# Mutating a minibinder against a Photobacterium DUF968 protein

The target is a DUF968 domain-containing protein from Photobacterium.

Target sequence: MSLIRLSRIRTDIMHKININPHAMRRVEHPIKPPKKYFNCNSKVVLQHADDVFGRALGTWPWLYICTRCNCRVGTHPGTDIPMGTLADHETRKARQISKSLFIDWAKRNNYSQTRRYELLSSMLDIKITKCHFAMFDLDTCKSVIQLLTRH

Starting binder sequence: WSEEELERRRKLAEKQAELKKELEKEYGLSPEIAKYLAEKYLKDVMKYNGGDVDEDVYTFDFNF

Every structure and outcome here comes from computed predictions of the interface, with no affinity ever measured.

## Y36R + L37M + Y41R

Can the binder's second helix trade tyrosines for arginines, and leucine for methionine? Predicted affinity is far lower than at the start. Binder Y41 packs against target K93, Q96 and I97; arginine touches I97 and hydrogen-bonds to Q96 but leaves K93. Binder R36 loses tyrosine's hydrogen bond to target D104 and sits near target R108, where like charges may repel.

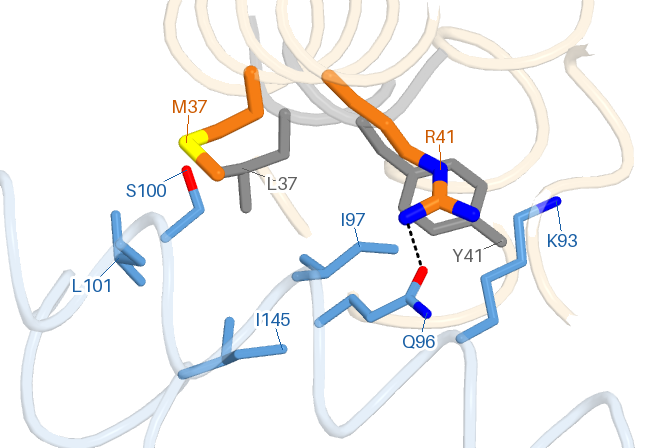
Y41R and L37M near target K93, Q96, I97 and L101, with old side chains gray, new ones orange and target residues blue. Only one of the repeated predictions is pictured each time, with dashes for its possible hydrogen bonds; the text follows the consensus of the predictions, so the two can differ.

## L19A + L37F + F64L

What happens when one helical leucine shrinks, another grows and the terminal ring goes? The candidate is predicted to bind much more weakly. Binder A19 loses leucine's packing on target K93 and I97, while binder F37 exchanges target I97 for D104. The binder shifts, and uncovering the hydrophobic I97 is a plausible cost.

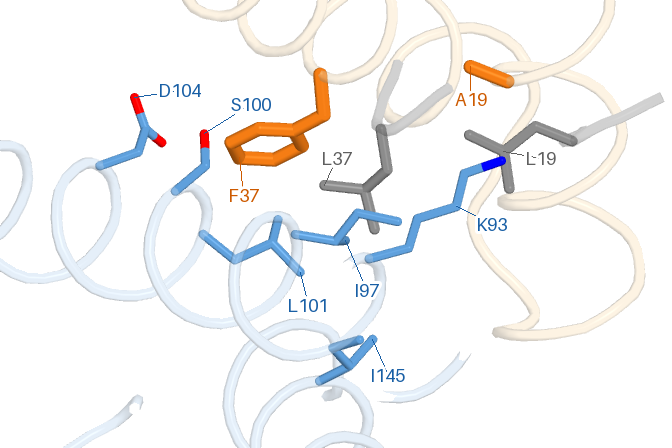
L37F and L19A beside target K93, I97, L101 and D104.

## Y27W + Y41F

Are aromatic side chains interchangeable here? Predicted binding is sharply reduced. Binder W27 adds contact with target A94 but loses a backbone hydrogen bond to target Q146. Binder F41, lacking tyrosine's hydroxyl, no longer touches target K93. The pose moves, and either mutation could be responsible.

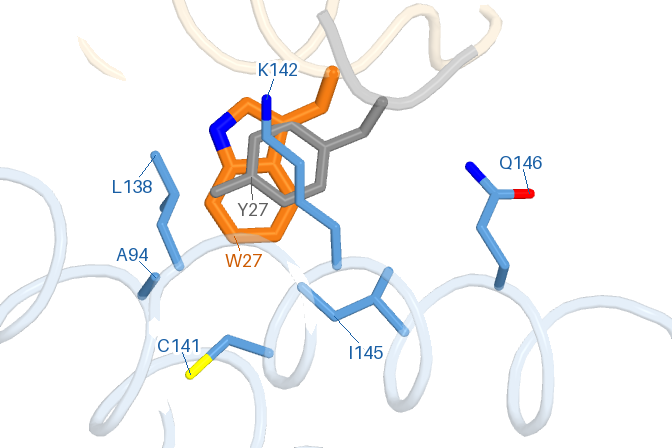
Y27W among target A94, K142, I145 and Q146.

## L23M + N63Q

What do longer side chains do at positions 23 and 63? Predicted binding is essentially unchanged, so the starting design remains the incumbent. Binder M23 packs on target I97, which leucine only grazes, while binder Q63 gives up contact with target P77. The gain and loss may cancel.

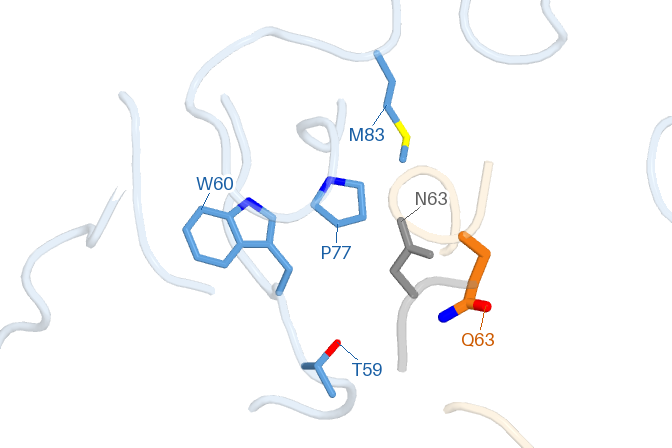
N63Q near target P77 and M83.

## L29K + K40L + F62Y

How does the binder respond when leucine and lysine swap places and a tail ring gains a hydroxyl? Predicted affinity is much lower. No reliable pose emerges, so only the old contacts offer clues. Leucine cannot reproduce binder K40's salt bridge to target D104 or its hydrogen bond to target S100, and L29K puts a charge where leucine rests on target I145.

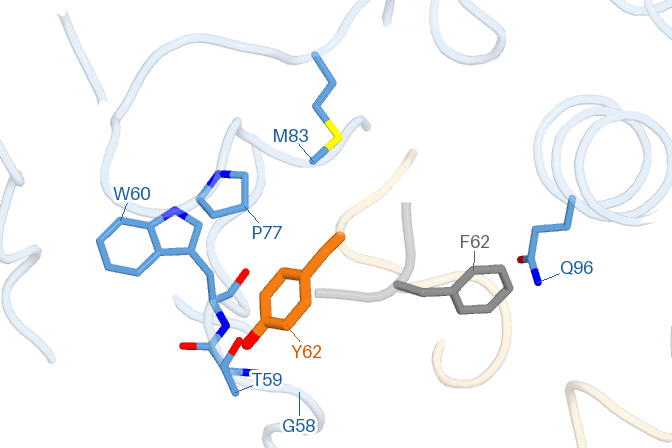
F62Y, overlaid on the earlier pose, near target P77, M83 and Q96.

## Y27H + D44E + Y58Q

What if two tyrosines become smaller polar residues and an aspartate lengthens? The combination is predicted to weaken binding. Binder H27 preserves tyrosine's contacts, and position 44 stays marginal. Binder Q58 loses both packing and a hydrogen bond with target Q96, perhaps the more important change, though binder L37 also leaves target I97.

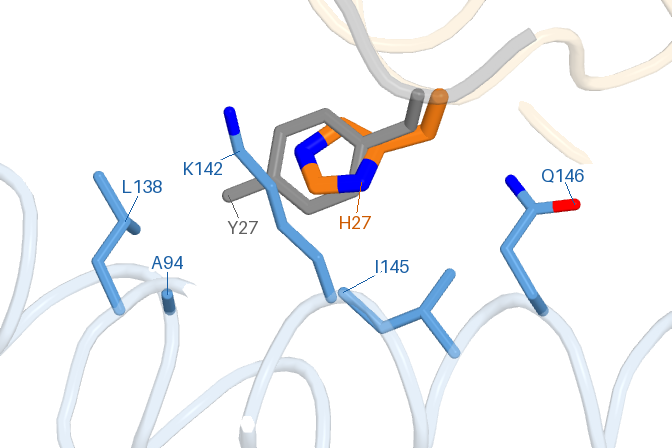
Y27H beside target K142, I145 and Q146.

## T59N + N63G

What do asparagine and glycine bring to the binder's tail? This candidate is predicted to bind more tightly and becomes the incumbent. In a shifted pose, binder G63 forms a backbone-to-backbone hydrogen bond with target G74, replacing asparagine's packing on target P77. Glycine's flexibility may permit that approach. Binder N59 only brushes the target, but its contribution cannot be separated.

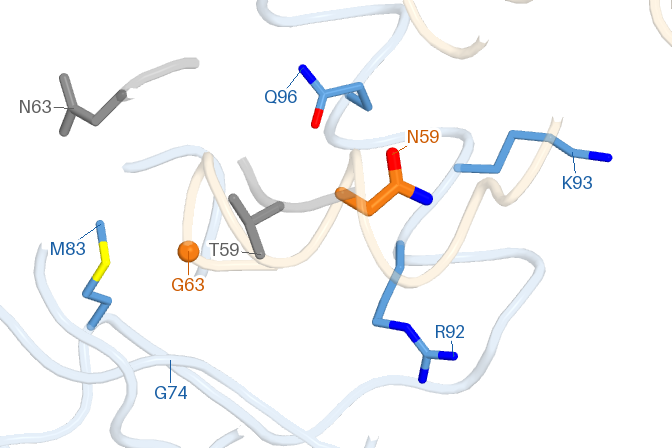
N63G and T59N near target G74, R92 and Q96, with the old binder overlaid on the new pose.

## L19F + E55W + F60L

What comes of adding rings at 19 and 55 while removing one at 60? Predicted binding is greatly reduced. Binder F19 gains target I97, and binder W55 gains target K93. However, binder F60 lies across target A49, F53, L57, P61 and L63, and leucine misses L57 and P61. That hydrophobic patch may need the broader side chain.

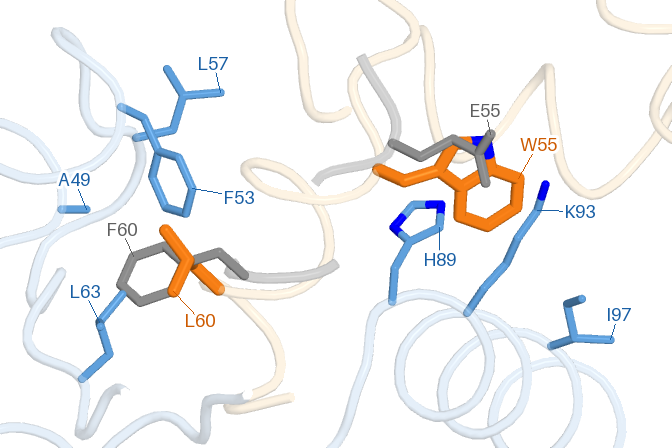
F60L and E55W with target F53, L57, L63, H89 and K93.

## Y41K + F62H

Can lysine and histidine stand in for these aromatics? The pair is predicted to impair binding severely. Binder K41 gives up tyrosine's packing on target K93, Q96 and I97, and binder H62 scarcely reaches Q96. This target helix seems to prefer broad, largely nonpolar rings against it.

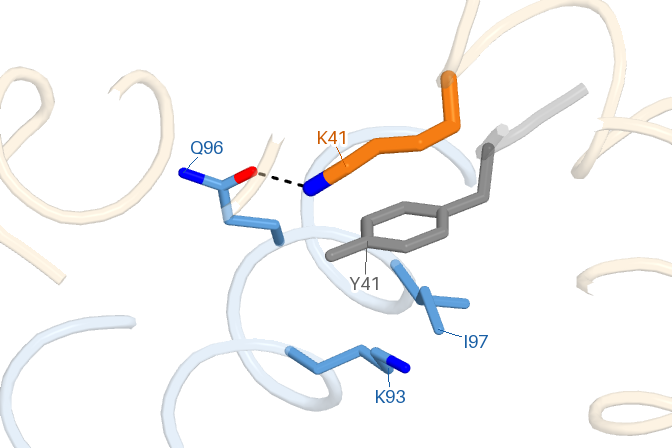
Y41K facing target K93, Q96 and I97.

## E32S + V57A

Does trimming two side chains matter? Predicted affinity is higher, and both mutations are carried forward. Binder position 32 has no persistent contact either way. Binder A57 keeps valine's packing on target L57 but releases target R55, which now forms a salt bridge with binder D54. Alanine may leave room for that pairing.

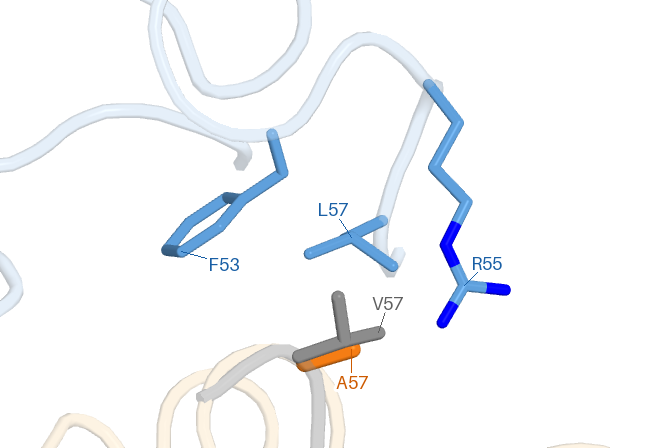
V57A beside target F53, R55 and L57.

## L23D + Y41S

How do small polar residues fare opposite the target's I97? The candidate is predicted to bind far more weakly, and its placement is too uncertain to read. Serine presumably cannot cover the surface that binder Y41 does, while L23D introduces a charge near a hydrophobic side chain.

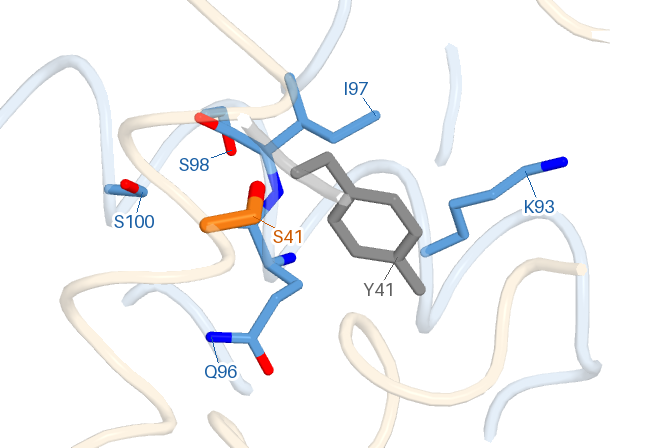
Y41S, overlaid on the earlier pose, near target K93, Q96 and I97.

## E26D + A57V + N59G

What if valine returns while positions 26 and 59 shorten? Predicted binding is reduced. Binder D26 loses a backbone hydrogen bond with target K142, and binder G59 loses the hydrogen bond that asparagine now makes to target Q96. The salt bridge from binder D54 to target R55 also disappears, consistent with valine getting in its way.

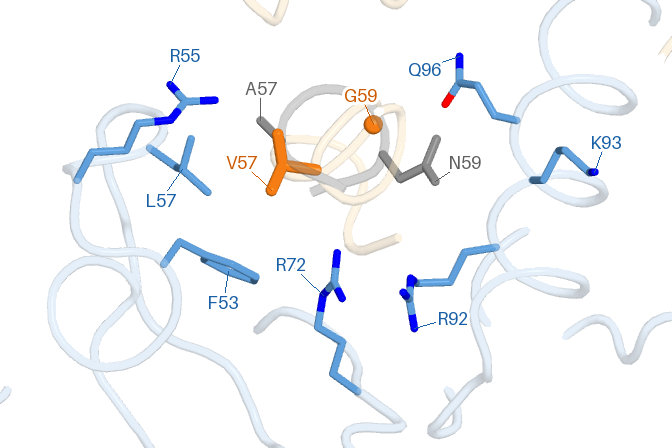
A57V and N59G near target F53, R55, L57 and Q96.

## E22Y + F60Y

How does tyrosine suit positions 22 and 60? Together, these mutations are predicted to weaken binding. Binder Y22 replaces a like-charge encounter with target E90 by a hydrogen bond, but sacrifices a salt bridge to target K93. Binder Y60 leaves the hydrophobic patch, possibly because its hydroxyl is costly to bury.

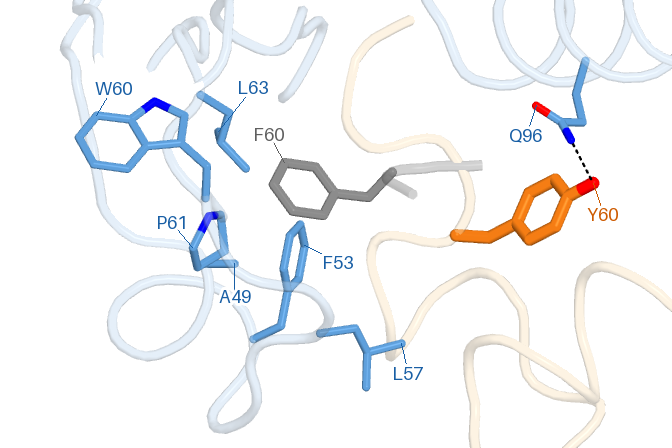
F60Y with target A49, F53, L57, P61 and L63.

## A57L + N59D + F62W

What does the tail do with extra bulk and another negative charge? Predicted affinity is far lower. Binder W62 adds packing on target M83 and A134, but the pose shifts. Binder position 57 loses its packing, binder D59 lacks the hydrogen bond to target Q96, and salt bridges to target R55 and R72 break. The bulk may displace the tail.

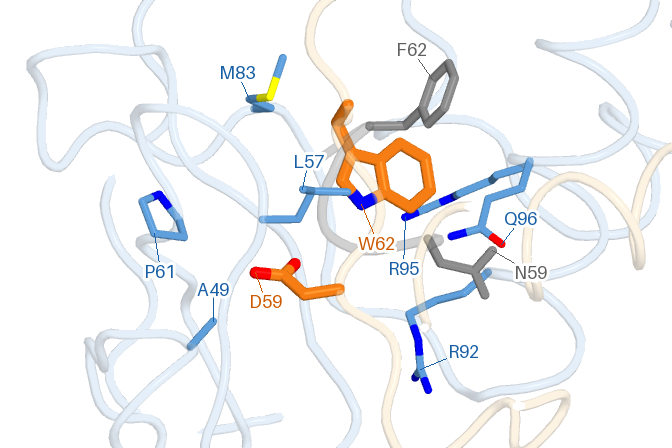
F62W and N59D near target A49, M83 and Q96.

## K40H + Y58Q + G63T

What follows from changing the helix lysine together with the tail's tyrosine and glycine? The set is predicted to impair binding greatly. Binder H40 loses lysine's polar links to target S100 and D104, and binder Q58 leaves target Q96. Binder T63 exchanges the backbone bond with target G74 for one with target K99. Any of these could contribute.

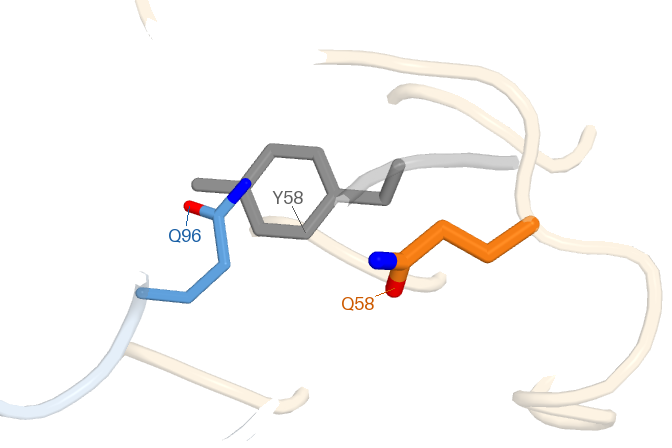
Y58Q near target Q96, with the old binder overlaid on the new pose.

## N59D + F64L

How does aspartate at 59 fare alongside a terminal leucine? The candidate is predicted to bind more weakly. Binder D59 gains salt bridges to target R72 and R92, although binder D56 loses its own to R92. In the incumbent, binder F64 packs on target R92, R95, Q96, K99, F133 and A134. Leucine keeps only Q96 and K99, a loss that may outweigh the new charge pairs.

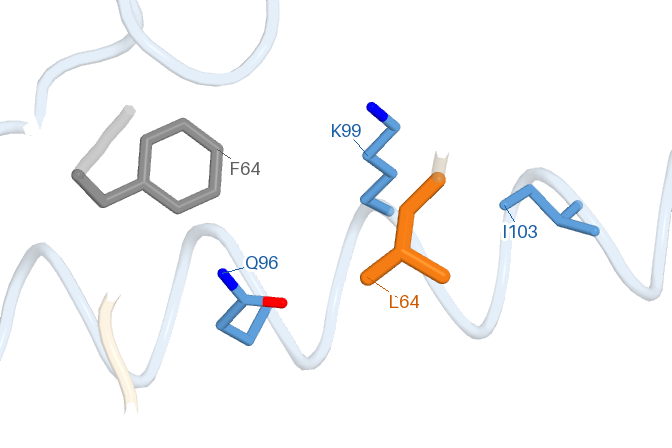
F64L near target Q96, K99 and I103, with the old binder overlaid on the new pose.

## K40T + Y58E

Can threonine and glutamate serve at 40 and 58? Predicted binding is much reduced. Binder T40, short and uncharged, loses the salt bridge to target D104 and the hydrogen bond to target S100. Binder E58 gives up packing on target Q96 and only skims target R72 and R92, so its charge apparently earns little.

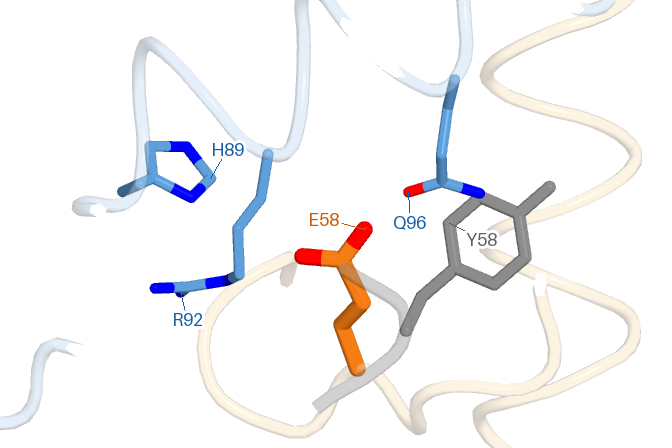
Y58E near target H89, R92 and Q96, with the old binder overlaid on the new pose.

## K25E + Y58F + F64V

What if a charge reversal accompanies two smaller tail residues? Predicted affinity is much lower. Binder position 25 stays out of the interface, while binder F58 and V64 both lose steady contact as the pose shifts. The tail mutations are the likelier cause, though neither is tested alone.

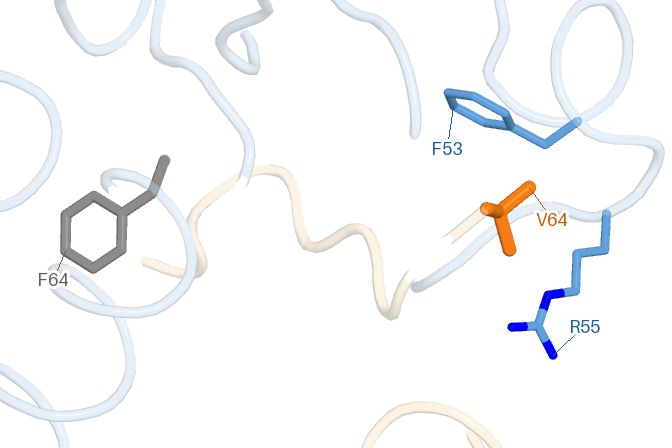
F64V with target F53 and R55, with the old binder overlaid on the new pose.

## K20E + K25E + E55D

What happens when two lysines turn acidic and a glutamate shortens? The mutations are predicted to strengthen binding, and the candidate becomes the incumbent. Binder E20 and E25 make no lasting contact, and binder D55 still packs on target H89, so local contacts do not explain the gain. Elsewhere, binder Y36 regains target D104 and binder L37 regains target L101, while binder D54's salt bridge is lost. A more negative binder may suit this lysine- and arginine-rich site.

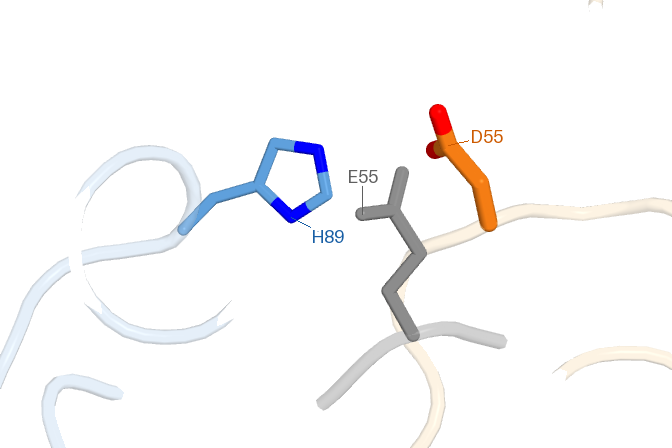
E55D beside target H89, with the old binder overlaid on the new pose.

## K20E + K25E + E32S + E55D + V57A + T59N + N63G

That last candidate is the best overall, and its predicted affinity is far higher than the starting design's.

Final binder sequence: WSEEELERRRKLAEKQAELEKELEEEYGLSPSIAKYLAEKYLKDVMKYNGGDVDDDAYNFDFGF

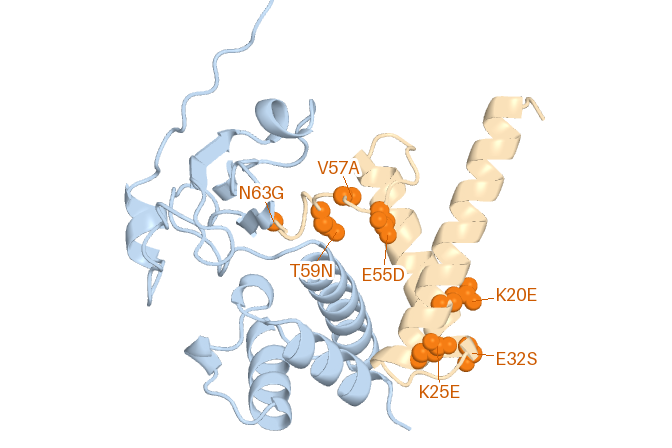
The whole final complex, with the target pale blue, the binder pale orange and side chains that differ from the start as orange spheres.

## What this target wants from a binder

The predictions favor a helical face that combines packing with well-placed polar groups. Binder Y41 covers target K93, Q96 and I97, supported by leucines at 19 and 37, while binder Y27 and L29 rest on target I145. A long, positive side chain at binder position 40 reaches target S100 and D104. Every candidate that replaces Y41 or K40 has much lower predicted affinity, although each carries other mutations too.

In the tail, the predictions favor keeping the aromatics. In the final model, binder Y58 packs on target F53 and L63, and binder F60 on target A49, A56, L57 and P61. Binder F62 and F64 lie against target Q96 and K99, with F64 also reaching target F133 and A134. An acidic side chain at binder position 56 pairs with target R72 and R92. Between these anchors, the favored residues are compact: alanine at 57, asparagine at 59 and glycine at 63, whose backbone bonds to target G74.

The predictions argue against shrinking or altering the anchoring rings, even by a hydroxyl, and against crowding the tail or placing charges beside target I97 and I145. Because mutations always come in groups, these preferences remain inferences. The predicted gains all come from changing the residues around the anchors while leaving the anchors themselves intact.